Antibody Fv variants against the bacterial disulfide-bond oxidoreductase YfcG

Target, YfcG: MTLKIYGAPRSRAFRVLWAAEELGIPYEHIPTDFQDGSKKPEFLAINPNGRIPAIDDGGFHLFESLAITMYLAKKHGGAKLYPATPEAEACLWQWSLWGANEIELPLVQWIGNRYVLPPDKRSETIAAEAEAKLPRPLAVLDAHLANRQYMVGDAFTIADLNVASLLYTAWFNKADLSRWPNVKAWLDRILARPGALKARKLREV

Starting Fv: VH: QITLKESGPTLVKPTQTLTLTCTVSGFSLEYSGVHWIRQPPGKALEWLGVIYSDDSKLYNAAFMSRLTITKDNSKNQVVLTMNNMDPVDTATYYCARALEVDPQLGYWGQGTLVTVSS VL: DIQMTQSPSSLSASVGDRVTITCKASQDISAFVAWYQQKPGKAPKLLIYDASTRYTGVPDRFSGSGYGTDFTFTISSLQPEDIATYFCQQNYRRTGTFGQGTKLEIK

A model of the two together, with the target as the first chain:
């Protein structure tokens, strides 16, 4: 049974599609939107929260995009993207959870209210609050990347994929990242990977 | 057991090209990079460059005009090529690998002395 | 490039002595310094990284400290097997540079 990936490329499903491309595993992308597709009974059988993304891997159902990327790398990667030592694994989870808790919401609010939302739906107040929250976690990431090619050790891992995917919309919309030059340089490298380019084609069309 | 071992010629004439091979065991080149470092007799260590798991490379600016690092994942080999050798390039050459989580070089080969002389 | 100035260049001490070696970086490198031990004819061996973190298996008598530009490596009680040359390395940039080394001998 081929891996099925449910979701829209312009959503958190992007990181799942990207993980599949990096791993070189065959998959069927089943377009599923937030409003209608994710509310149908057949999708709710896969993810009772009615949210995207979700997967069906040979009858195994999983939701939470970060859990899905970790699962795919661990199961299908043969140690690719997911190093086996407890210390390296802990760092993959540390950066992924950190990104979800410290970066994701303020980044979506920043980029949405400066670049992506229709002008009549933008809030200066929300954008300003987001811009006030981001410098601390971005400084942490920038310092971490100062002496590294990748987030963990000398290899591209799911930690790079997960964190870069959280910053993708800022990078793609050319938001000013000059305050964090190591983050900018790292994003330029990571998002230019062949696997990233394949996944980006699905959302940048 | 993570091991790295350098091999290649021990004597090279001035102007010739040096080729050294690092053979690795206990890890895959698909999952870690390999660095090259040299040490002239009685002098400091000099970092030369790195090839990462995804084939991206970074070279020391002082050597980049004559330095190439390549690899063959199926042979577990990383190859250092340095053009236009000079007697000042006489050194022990090491290959090394970073720690699992941190970028510091925790795993080193035994080194190979390369003498450049007529 | 970031220069690492290590001192002293050589040091003679007795067994049991406290030994201190310093490195000064040409710019602020936060805590990103490593210390290596190299015995004659052998590859360098990592002892300390991130200024103060002892690598696995390194005896407690080896320690490091510092932040910014000034870094210190200490052997609290010198043992005969500690005779070696010691190097610092900046790890602030991916192209780390080494100090000149300190040759440690027993009186």
């Amino acid at each position: 049974m081929t891996l099925k990936i449910y979701g829209a490329p312009r959503s958190r499903a992007f990181r799942v599609l990207w993980a599949a491309e990096e791993l070189g595993i065959p998959y069927e992308h089943i377009p599923t939107d937030f409003q209608d597709g994710s509310k149908k009974p057949e999708f709710l059988a896969i993810n009772p929260n009615g949210r995207i993304p979700a997967i069906d891997d040979g009858g195994f159902h999983l939701f939470e995009s970060l859990a899905i990327t970790m699962y795919l790398a661990k199961k299908h990667g043969g140690a690719k993207l997911y190093p086996a030592t407890p210390e390296a694994e802990a760092c993959l989870w540390q950066w992924s959870l950190w990104g979800a808790n410290e970066i994701e919401l303020p980044l979506v609010q920043w980029i949405g209210n400066r670049y992506v939302l229709p002008p009549d739906k933008r809030s200066e107040t929300i954008a300003a609050e987001a811009e006030a929250k981001l410098p601390r976690p971005l400084a942490v990431l920038d310092a971490h990347l100062a002496n590294r090619q990748y987030m963990v050790g000398d290899a591209f891992t799911i930690a790079d994929l997960n964190v870069a995917s959280l910053l993708y919309t800022a990078w793609f919309n050319k938001a000013d990242l000059s305050r964090w030059p190591n983050v900018k340089a790292w994003l330029d490298r990571i998002l230019a990977r062949p696997g990233a380019l394949k996944a980006r084609k699905l959302r940048e069309v | 057991q993570i091991t790295l071992k350098e091999s290649g010629p021990t004597l090279v004439k001035p102007t010739q090209t040096l080729t050294l091979t690092c053979t690795v065991s206990g890890f895959s080149l698909e999952y870690s990079g390999v660095h090259w470092i040299r040490q002239p007799p009685g002098k400091a260590l000099e970092w030369l460059g790195v090839i990462y798991s995804d084939d991206s490379k970074l070279y020391n600016a002082a050597f980049m005009s004559r330095l190439t690092i390549t690899k063959d994942n199926s042979k577990n080999q990383v190859v250092l090529t340095m053009n236009n050798m000079d007697p000042v390039d006489t050194a022990t050459y090491y290959c090394a690998r970073a720690l699992e989580v941190d970028p510091q070089l925790g795993y080193w080969g035994q080194g190979t002395l390369v003498t450049v002389s007529s | 490039d970031i220069q690492m100035t290590q001192s002293p260049s050589s040091l003679s001490a007795s067994v049991g002595d406290r030994v201190t070696i310093t490195c000064k970086a040409s710019q602020d490198i936060s805590a990103f310094v490593a210390w290596y031990q190299q015995k004659p004819g052998k590859a360098p061996k990592l002892l300390i990284y991130d200024a103060s973190t002892r690598y696995t298996g390194v005896p407690d008598r080896f320690s490091g400290s510092g932040y910014g530009t000034d870094f210190t490596f200490t052997i609290s009680s010198l043992q005969p097997e500690d005779i070696a040359t010691y190097f610092c390395q900046q790890n602030y940039r991916r192209t780390g540079t080494f100090g000149q080394g300190t040759k440690l001998e027993i009186k």

In the starting model, the Fv covered a site formed largely by target loops, around A79–T85 and N147–A155, with adjoining helices. CDR-H2 lay against the target's Q149, Y150 and D154, CDR-H3 reached from its R148 to the helical residues E87, A88 and C91, and the light chain met it around N147. Binder residues carry the prefix VH or VL, and unprefixed residues belong to the target. Numbering is sequential along each chain. All structures and binding outcomes described here were computed, and none was measured.

Step 1. VH Y31N, in CDR-H1, underperformed the starting design in silico. The tyrosine had rested against A79, whereas the asparagine variant could not be placed reliably on the target. Loss of aromatic surface may have mattered in this background. The starting design remained the incumbent, the best so far and the basis for the next step.

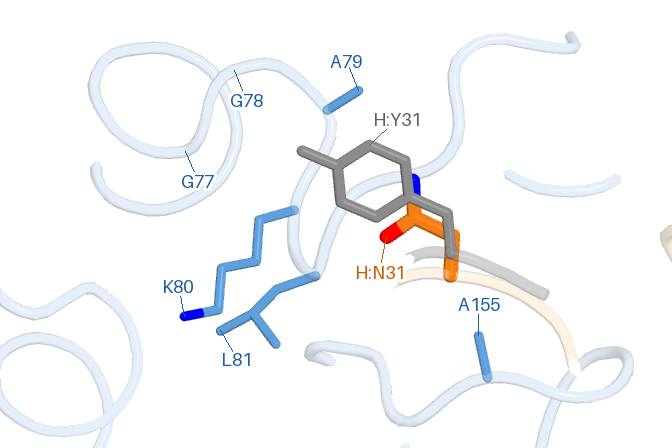
VH Y31N overlaid on the earlier pose near G78, A79 and K80, with the old side chain gray, the new one orange and target residues blue. The close-ups each come from a single predicted structure, whose polar contacts are dashed; the text follows the consensus of the predictions, so the two can differ.

Step 2. With VH E100D, in CDR-H3, predicted binding was weaker, and the mutation was dropped. The glutamate had lain against T85, and the variant yielded no dependable binding geometry. Aspartate keeps the charge but is one methylene shorter, which suggests that negative charge alone was insufficient here.

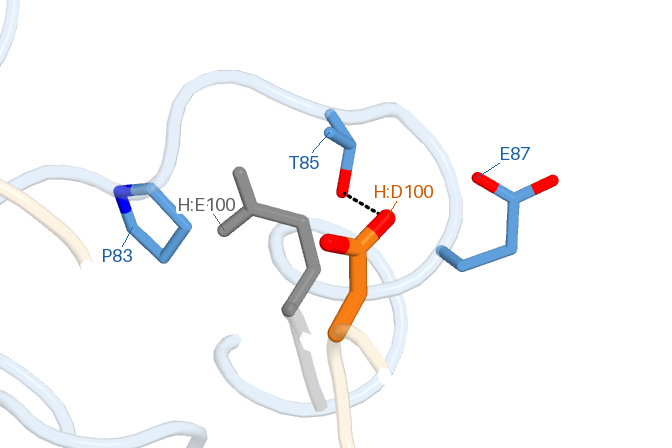
VH E100D beside P83, T85 and E87.

Step 3. VH E100H combined with VL R94W, in CDR-L3, underperformed in silico, leaving the incumbent in place. VH E100 had contacted T85, while VL R94 had stretched along N147, R148 and Q149 and hydrogen-bonded to Q149. The modelled complex was too uncertain to show what the rings did instead, and neither mutation could be blamed individually.

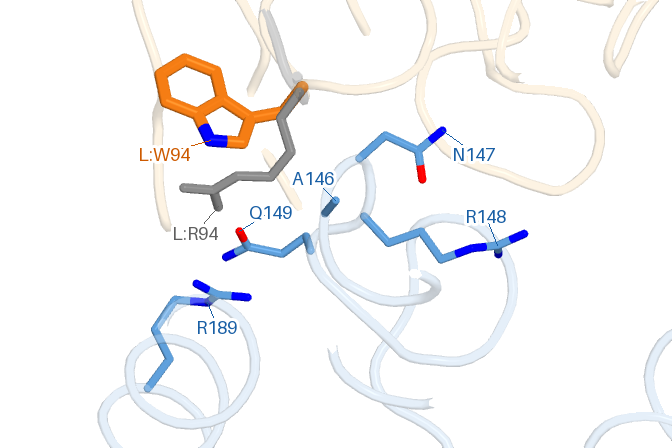
VL R94W overlaid on the earlier pose, with N147, R148, Q149 and R189.

Step 4. VH D102N, in CDR-H3, outperformed the starting design in silico and became the incumbent. The aspartate had formed a salt bridge with R148. The neutral amide only grazed that arginine, and VH P103 also lost its close contact with it. These losses do not explain the gain, although an amide may cost less to desolvate than a carboxylate.

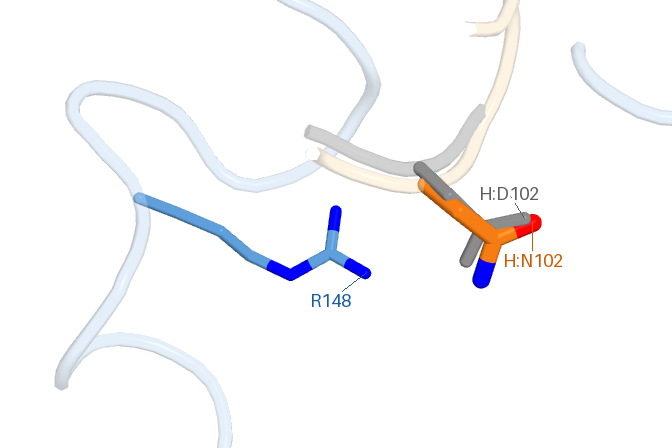
VH D102N next to R148.

Step 5. Pairing VH P103A, in CDR-H3, with VL R94Y made predicted binding far weaker, and both were discarded. The proline had only brushed N147 and R148, while VL R94 had leaned on both and hydrogen-bonded to Q149. No trustworthy placement emerged for the variant. A loop loosened by losing proline, a poorly accommodated tyrosine ring, or both could have been responsible.

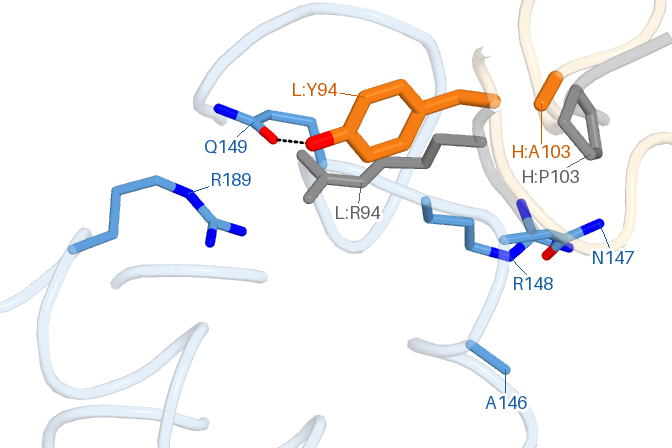
VL R94Y and VH P103A around N147, R148, Q149 and R189.

Step 6. VH Y52R, in CDR-H2, underperformed the incumbent in silico by a wide margin and was rejected. The tyrosine had spanned Q149, Y150 and D154. Arginine retained only Q149, to which it hydrogen-bonded, and VL R94 lost its packing against N147 and R148. A flexible, charged chain apparently could not replace a broad ring on this surface.

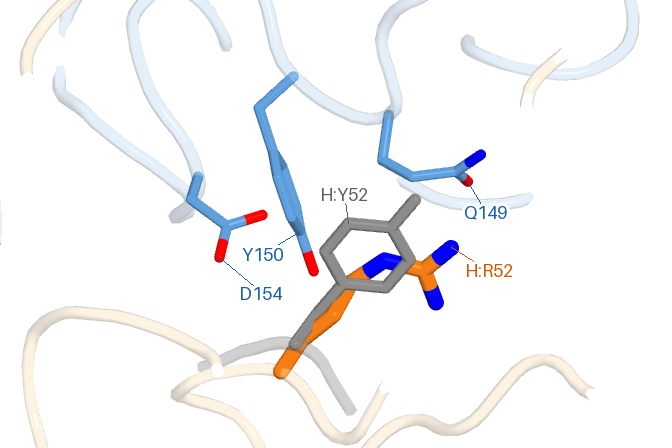
VH Y52R facing Q149, Y150 and D154.

Step 7. VH Y31N together with VL R94G gave stronger predicted binding, and both joined VH D102N in the incumbent. In the preceding incumbent, VH Y31 had contacted A79 and K80 and hydrogen-bonded to the G78 backbone. The asparagine sat against A79 and bonded to that residue's backbone instead. Glycine made no persistent target contact, giving up the arginine's interactions with N147, R148 and Q149 but also removing a positive charge near R189. Elsewhere, packing appeared between VH E30 and K80, VH D54 and R193, and VH P103 and R148, while hydrogen bonds from VH S56 to Q149 and from the VL N91 backbone to N147 disappeared. Because VH Y31N alone had underperformed in step 1, relief of repulsion or crowding by VL R94G is a plausible explanation. However, the background had changed and the glycine was never tested alone, so the credit belongs to the pair.

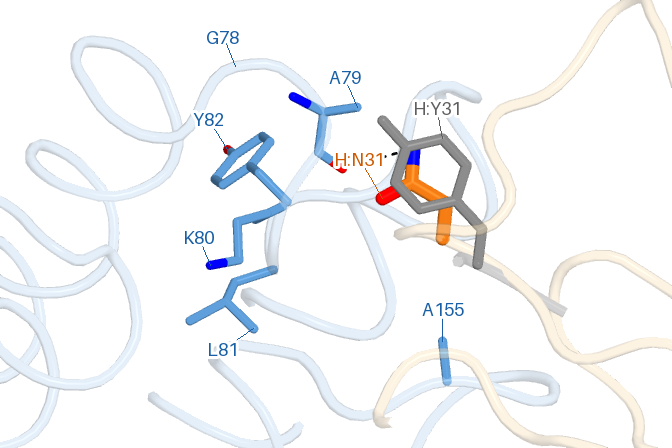
VH Y31N with G78, A79, K80 and A155.

Step 8. VH S56N, in CDR-H2, outperformed the incumbent in silico and was carried forward. Serine had made only glancing contact with Q149 and Y150. Asparagine hydrogen-bonded to Y150, and VH L58 settled against Q149. The slightly longer side chain probably brought a polar group within bonding distance of the tyrosine.

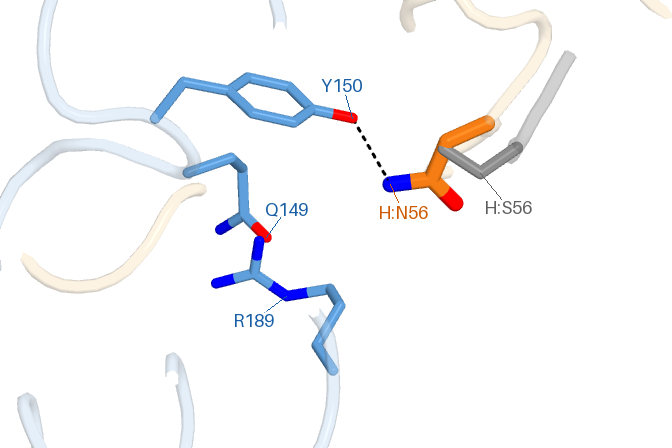
VH S56N near Q149, Y150 and R189.

Step 9. For VH V101N, in CDR-H3, predicted binding was far weaker, so the incumbent stood. Valine had nestled against E87, A88 and C91, with its backbone hydrogen-bonded to R148 and to the backbone of G153. The variant's position on the target was unresolved. A polar amide likely suited this helical patch poorly, since burying it sheds water without necessarily supplying new bonding partners.

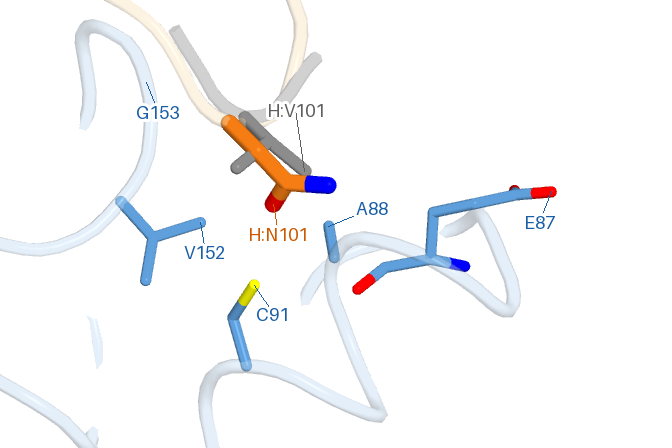
VH V101N overlaid on the earlier pose, among E87, A88, C91, V152 and G153.

Step 10. VH N56Q plus VL N91Y, in CDR-L3, underperformed in silico, and neither was kept. The tyrosine made fuller contact with N147 than VL N91 had, but glutamine lost the hydrogen bond to Y150, and VH L58 no longer lay against Q149. The extra methylene may have carried the amide out of position, although the effects of the two mutations were not separated.

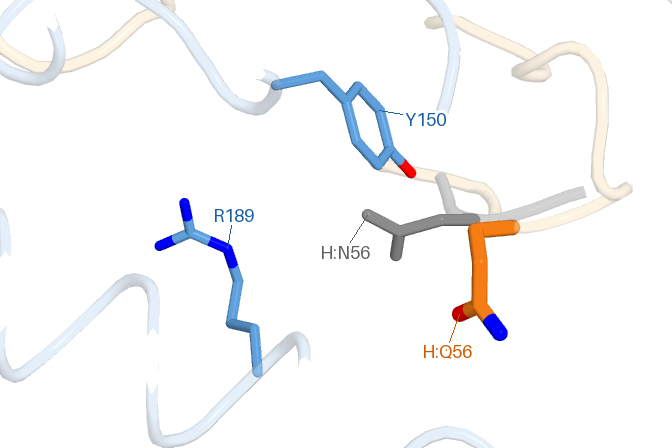
VH N56Q beside Y150 and R189.

Step 11. VL N91L left predicted binding about the same, and the incumbent was retained. Asparagine had skimmed N147, and leucine was similarly peripheral to A146 and N147. With so little contact, the choice between a polar and a nonpolar side chain of this size seemed to matter little.

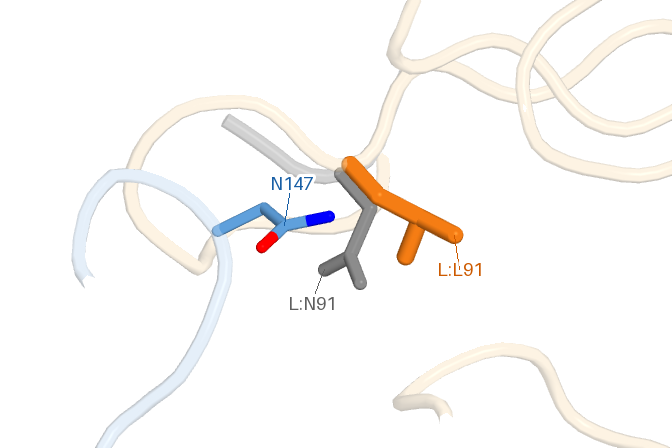
VL N91L next to N147.

Step 12. VH E100R weakened predicted binding and was set aside. Arginine lay against T85 as glutamate had, and VH V101 gained contact with V152, so the contacts offer no clear reason for the decline. Taken with step 2, the result suggests that glutamate's length and charge may both have counted.

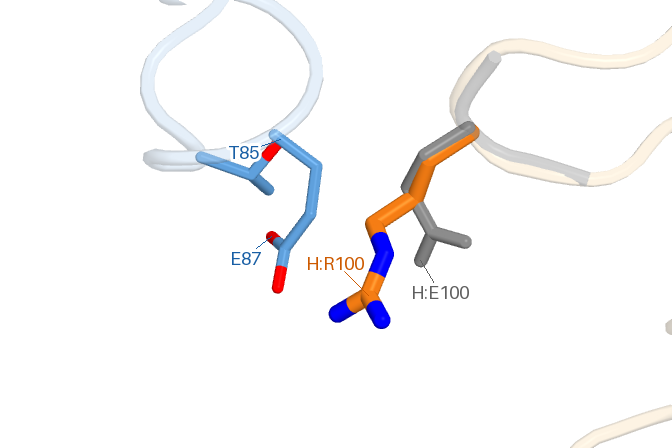
VH E100R with T85 and E87.

Step 13. VH V101I performed on a par with the incumbent in silico and was not adopted. Isoleucine kept the contacts with A88 and C91 and the backbone hydrogen bond to R148, and exchanged E87 for V152. The backbone bond to G153 was lost, as was the contact between VH E100 and T85. Unlike asparagine, isoleucine preserves valine's branched, nonpolar character, which probably explains why it was tolerated.

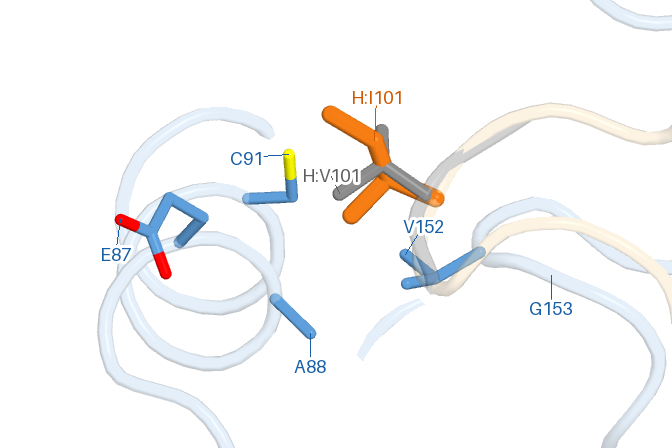
VH V101I among E87, A88, C91, V152 and G153.

Step 14. After VH E30Y, in CDR-H1, predicted binding was essentially unchanged, and the incumbent stayed. Glutamate had rested on A79, while tyrosine covered both A79 and K80. The added contact brought no evident benefit, perhaps because this part of the interface contributed little.

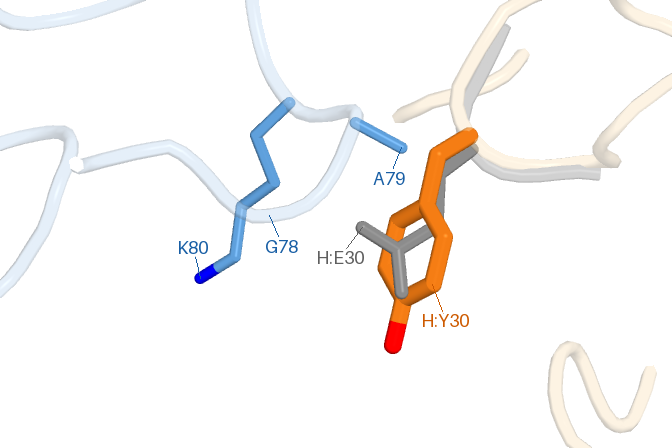
VH E30Y near G78, A79 and K80.

The best design overall was the incumbent from step 8, carrying VH Y31N, VH S56N, VH D102N and VL R94G. Its predicted binding was far stronger than that of the starting design, and its interface was modelled with confidence.

Final Fv: VH: QITLKESGPTLVKPTQTLTLTCTVSGFSLENSGVHWIRQPPGKALEWLGVIYSDDNKLYNAAFMSRLTITKDNSKNQVVLTMNNMDPVDTATYYCARALEVNPQLGYWGQGTLVTVSS VL: DIQMTQSPSSLSASVGDRVTITCKASQDISAFVAWYQQKPGKAPKLLIYDASTRYTGVPDRFSGSGYGTDFTFTISSLQPEDIATYFCQQNYRGTGTFGQGTKLEIK

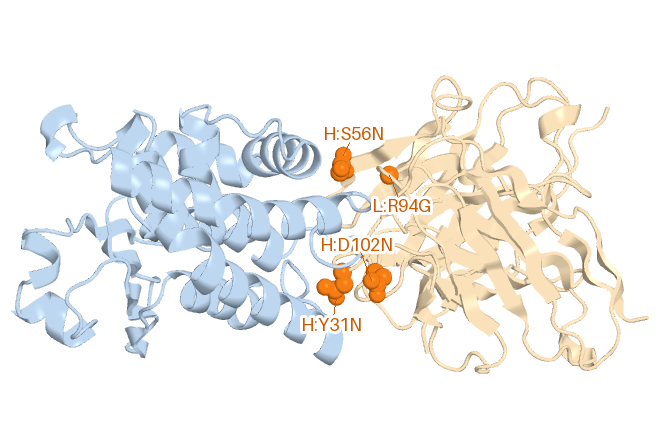
The whole final complex, with the target pale blue, the binder pale orange and the side chains that differ from the start shown as orange spheres.

The predictions favored an interface carried mainly by CDR-H2 and CDR-H3. The clearest preferences were for a branched, nonpolar side chain at VH 101, either valine or isoleucine, against A88 and C91, and for tyrosine at VH 52 across Q149, Y150 and D154. They also favored asparagine at VH 56 for bonding to Y150, glutamate at VH 100 beside T85, and neutral asparagine over aspartate at VH 102. Asparagine at VH 31 and glycine at VL 94 were favored as a pair. The final model also included a hydrogen bond from VH H35 to D154, a salt bridge from VH D54 to R193, and contacts from VL F32, VL Y92 and VL R93 to A146, though none of these positions was varied.

The predictions argued against asparagine at VH 101, arginine at VH 52, and a shortened or charge-reversed side chain at VH 100. Aromatic residues at VL 94, tyrosine at VL 91, histidine at VH 100, alanine at VH 103 and glutamine at VH 56 appeared only in underperforming pairs, so the case for avoiding each is less certain. Leucine at VL 91 and tyrosine at VH 30 were tolerated but offered no predicted advantage.